# Mutating a nanobody against the flagellar rod protein FlgB

The nanobody covered one face of a helix and a nearby loop on FlgB, a flagellar basal body rod protein from Oxalobacteraceae. Both parts of this surface mixed hydrophobic side chains with charged ones.

Target sequence: MFDLFSGQAKPRFHERALGLRAYRQELLASNIANADTPGYKAVDIDINGAIKNGANVDSGVELKYEVQSQGNIDGNTVDMDIARQKFAENALLYEFEVDRVKGFYKSMDDLLKNTPTR

Starting nanobody (VHH): QVQLVESGGGSVQAGGSLRLSCAASGQTSDLLIYGWFRQAPGKEREGVAALRAPPPREYYADSVKGRFTVSLDNAKNTVYLQMNSLKPEDTALYYCAADKTVSLTALSPSSYSYWGQGTQVTVSA

All structures and binding outcomes here were computed, not measured. Numbering is sequential along each chain and follows no antibody scheme. Each variant was compared with the parent sequence, meaning the best design up to that point.

## The helix face and the adjoining loop

R52→L replaced a CDR2 arginine that lay against target Y23 and formed a salt bridge with target E26. Modeling suggested that the mutation greatly loosened binding relative to the parent sequence. The variant could not be placed reliably on the target. Leucine is shorter and uncharged, so losing the salt bridge probably contributed.

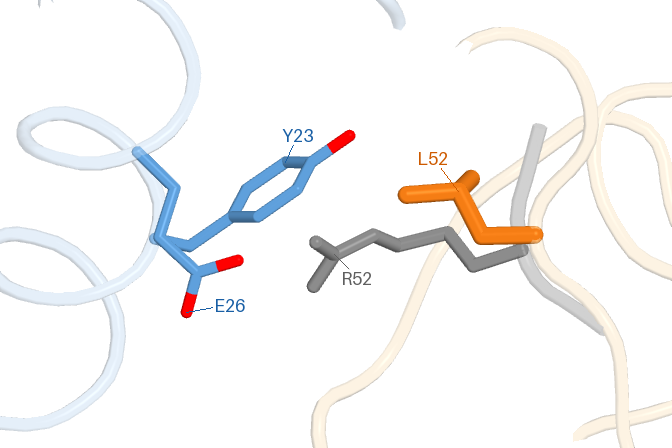
R52→L laid onto the parent's pose, with the old side chain gray, the new one orange, and target Y23 and E26 blue. Dashes in these pictures mark polar contacts in a single prediction; the text follows the consensus of the predictions, so the two can differ.

S110→T added a methyl group to a CDR3 serine that hydrogen-bonded to target D58. In this binder, it was a roughly neutral change for predicted binding, and serine stayed. Threonine made the same bond, presumably because it also carries a hydroxyl.

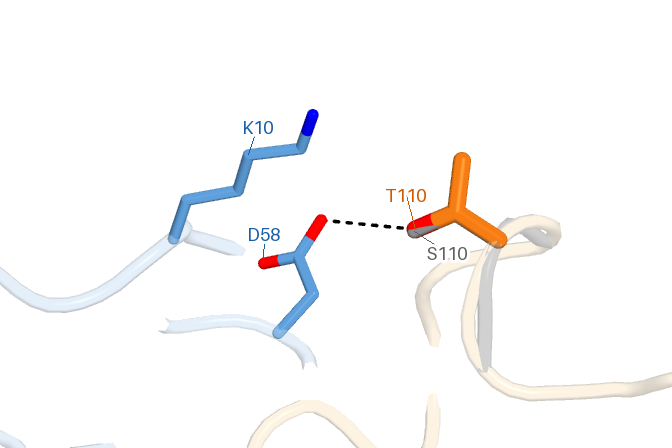
S110→T with target K10 and D58, the parent laid onto the variant's pose.

L32→R put a charge in CDR1, where leucine had rested against target L63. With this mutation, interaction with the target was predicted to be favored, and R32 entered the parent sequence. Arginine still touched L63, as its long aliphatic stem allows. Meanwhile, in CDR3, S108 gained a hydrogen bond to target D58 and S110 settled against the same residue, so the benefit may have been partly indirect.

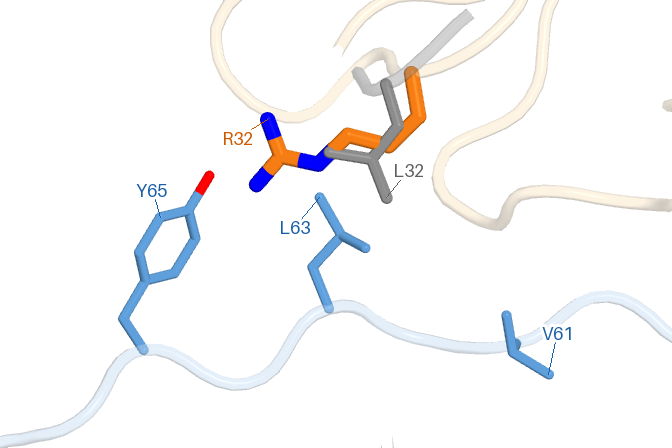
L32→R with target V61, L63 and Y65.

P55→L changed a CDR2 proline that sat against E26 and L27 on the target helix. The bottom line was much poorer predicted binding, and proline stayed. No dependable bound arrangement emerged. The compact ring may have shaped the loop or fitted a space too small for leucine.

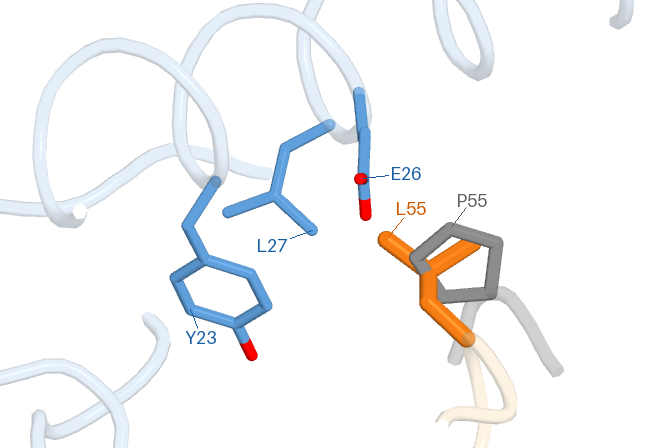
P55→L with target Y23, E26 and L27.

## The middle of CDR3

S103→D introduced an acid where the binder's serine had hydrogen-bonded to the backbone of target D58. With aspartate swapped in, the nanobody ended up a far weaker binder in the prediction, and the mutation was dropped. Its position on the target was uncertain. Aspartate lacks serine's donor hydroxyl and would bring negative charge near D58, either of which could explain the loss.

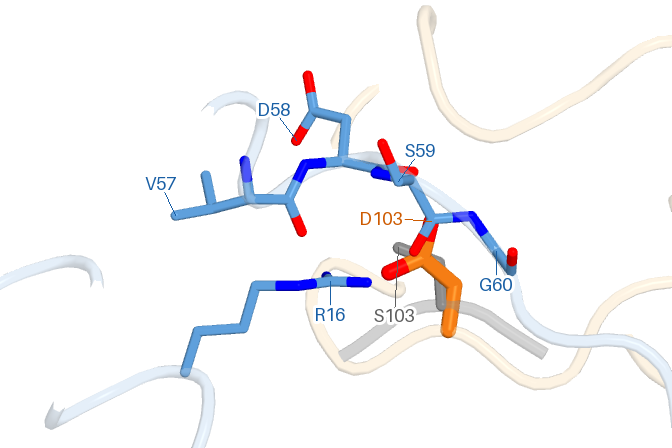
S103→D laid onto the parent's pose, with target R16 and V57 through G60.

A106→L enlarged a CDR3 residue that had no consistent contact with the target. The modeled complex suggested tighter binding, and L106 joined R32 in the parent sequence. Leucine made no lasting contact either, so the contacts did not explain the gain. An effect on the loop's own shape was one possibility.

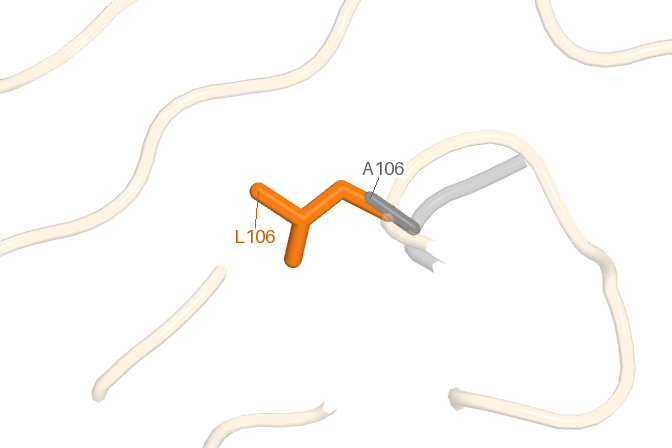
A106→L, with no target residue near enough to draw.

## CDR2 along the target helix

P54→V replaced a proline that touched target L63 and made a backbone hydrogen bond to target Y23. Introduced into this binder, valine was an improvement for predicted binding, and it was carried forward with R32 and L106. Both interactions persisted. With no new partner to account for the gain, valine may simply have fitted better or relaxed the backbone.

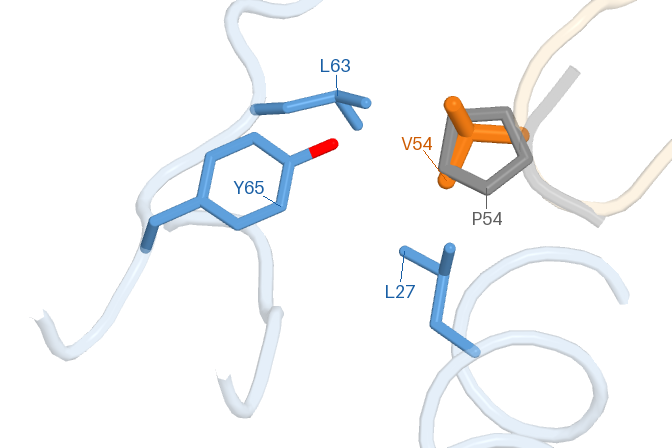
P54→V with target L27, L63 and Y65.

R52→D reversed the charge of the binder arginine that met target Y23 and paired with E26. Under this variant, the modeled interaction was strongly disfavored, and arginine stayed. No credible complex was obtained. A short acid would probably lose the contact with Y23 while repelling E26.

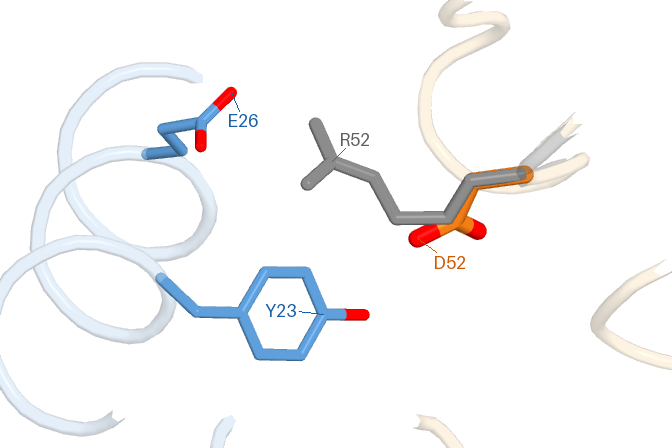
R52→D laid onto the parent's pose, with target Y23 and E26.

R52→K kept a positive charge at that same site beside target Y23 and E26. The net result was poorer predicted binding, so the parent sequence stood. Lysine retained both the tyrosine contact and the salt bridge, and binder S110 picked up a hydrogen bond to target D58, but binder P55 lost touch with target L27. Charge apparently did only part of the job, with arginine's reach and flat guanidinium group perhaps seating CDR2 better.

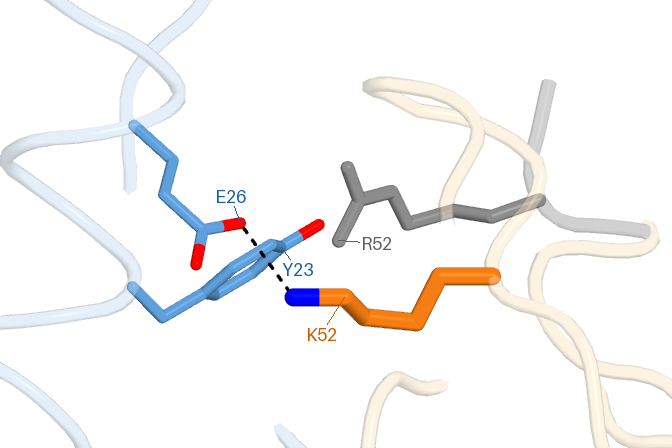
R52→K with target Y23 and E26.

## Hydrophobic and polar contacts in CDR3

V102→I lengthened a binder side chain nestled against target Y23 and L63, at a position whose backbone hydrogen-bonded to that of target V61. The swap left a weaker binder in the model, and valine was kept. Isoleucine preserved all these contacts, so they offered no direct explanation, although the extra carbon may have crowded a snug site.

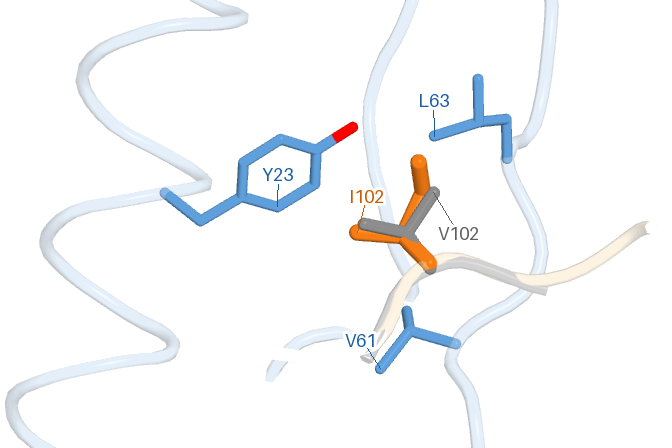
V102→I with target Y23, V61 and L63.

L104→I moved the branch point of a binder side chain lying across target R16, G19 and L20. The modeled complex suggested essentially unchanged binding, and leucine stayed. Isoleucine covered the same patch, though binder V102 lost its contact with target L63 and binder S103 lost its bond to the target D58 backbone. The patch seemed to accept either shape, and those losses carried no evident cost.

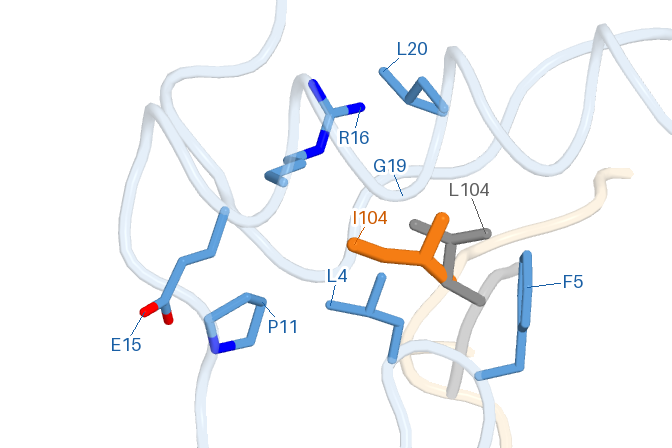
L104→I with surrounding target residues, including R16, G19 and L20.

S110→H placed a ring where the parent's serine leaned against target D58. This was a neutral change for computed binding and was not adopted. Histidine leaned on D58 in turn. Together with the threonine variant, this suggested a position tolerant of different polar side chains.

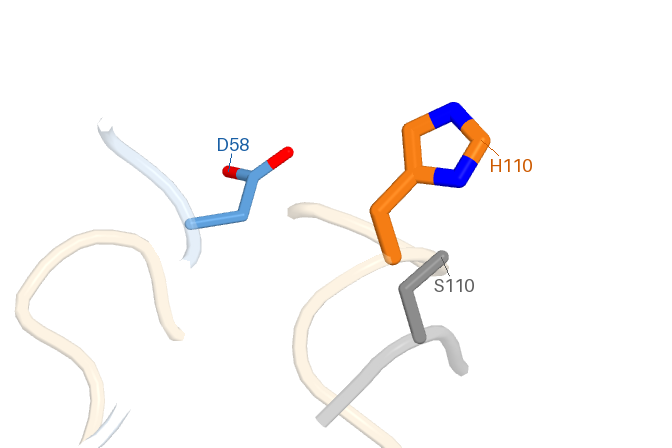
S110→H with target D58.

## CDR2 and neighboring CDR1

R52→H put an imidazole in place of the binder arginine that engaged target Y23 and E26. Interaction with the target was predicted to be heavily disfavored, and the variant was set aside. It had no well-defined binding position. Histidine is shorter and mostly neutral, so like leucine and aspartate it probably could not supply the salt bridge that lysine had preserved.

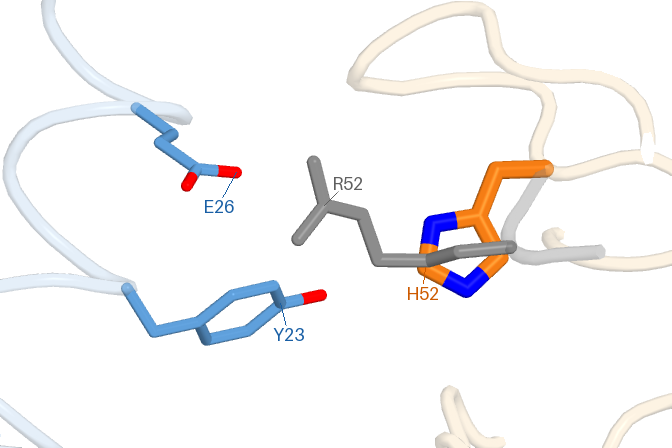
R52→H with target Y23 and E26.

L31→I altered a CDR1 residue with no persistent target contact. The upshot was that predicted binding was about the same, and leucine remained. Isoleucine also found no steady partner, which probably explained why this conservative mutation mattered so little.

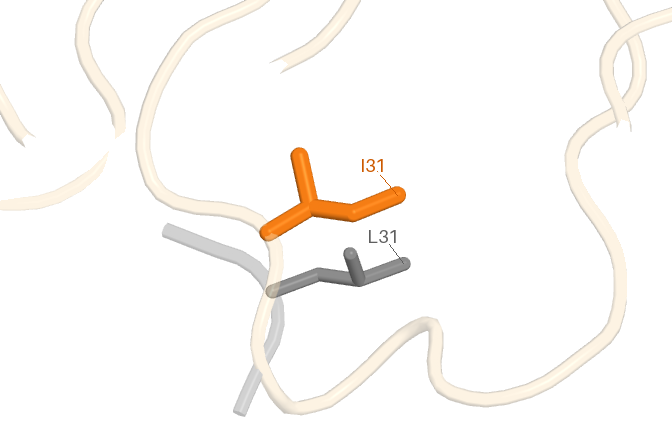
L31→I, with no target residue within drawing distance.

R57→L removed the charge from a CDR2 arginine that also formed a salt bridge with target E26. With leucine swapped in, the nanobody was expected to bind far more weakly, and arginine was retained. The model gave no trustworthy placement. The likely inference was that binder R52 alone could not make up for the lost pairing with E26.

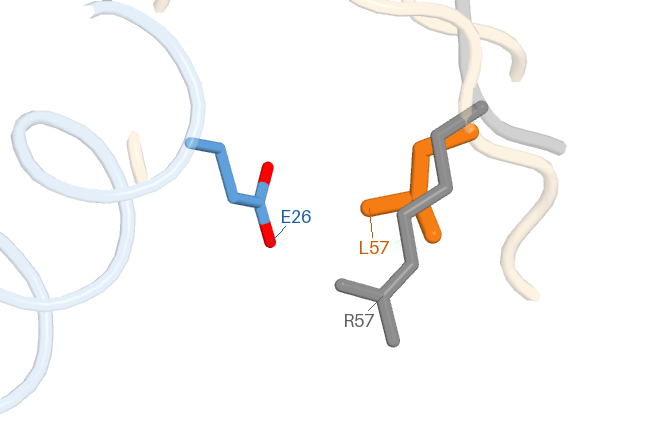
R57→L with target E26.

## The whole interface

The best design carried L32→R/P54→V/A106→L. Its predicted binding was far better than that of the starting nanobody, and its interface was modeled with confidence.

Final nanobody: QVQLVESGGGSVQAGGSLRLSCAASGQTSDLRIYGWFRQAPGKEREGVAALRAVPPREYYADSVKGRFTVSLDNAKNTVYLQMNSLKPEDTALYYCAADKTVSLTLLSPSSYSYWGQGTQVTVSA

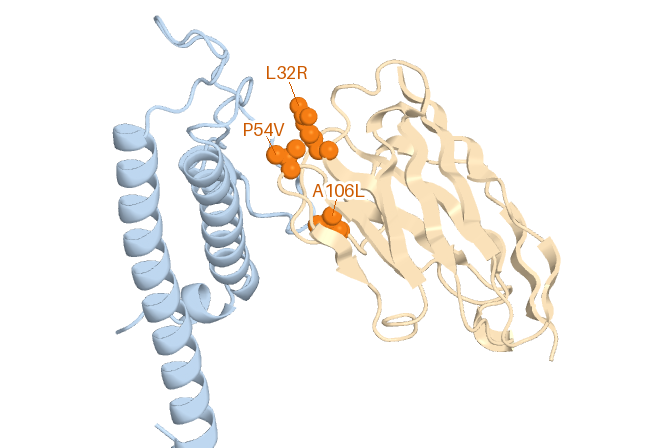
The whole final complex, with the target pale blue, the binder pale orange, and the side chains of L32→R/P54→V/A106→L as orange spheres.

On the target helix, the predictions favored arginines at binder positions 52 and 57 to pair with target E26, proline at 55 against target E26 and L27, and leucine or isoleucine at 104 over target R16, G19 and L20. Around target Y23 and L63, they favored compact valines at binder positions 54 and 102.

Along the target loop, the preferred design set binder T101 against target G60 and V61, and surrounded target D58 with small hydroxyl side chains at 103, 105, 108 and 110. Of these, only 103 and 110 were varied, and 110 also accepted threonine or histidine. Arginine at 32 and leucine at 106 improved predicted binding for less certain reasons.

The predictions argued most strongly against removing positive charge opposite target E26, placing an acid at binder position 103, or trading binder P55 for leucine. Even the conservative R52→K and V102→I were disfavored, although each new residue kept its predecessor's contacts.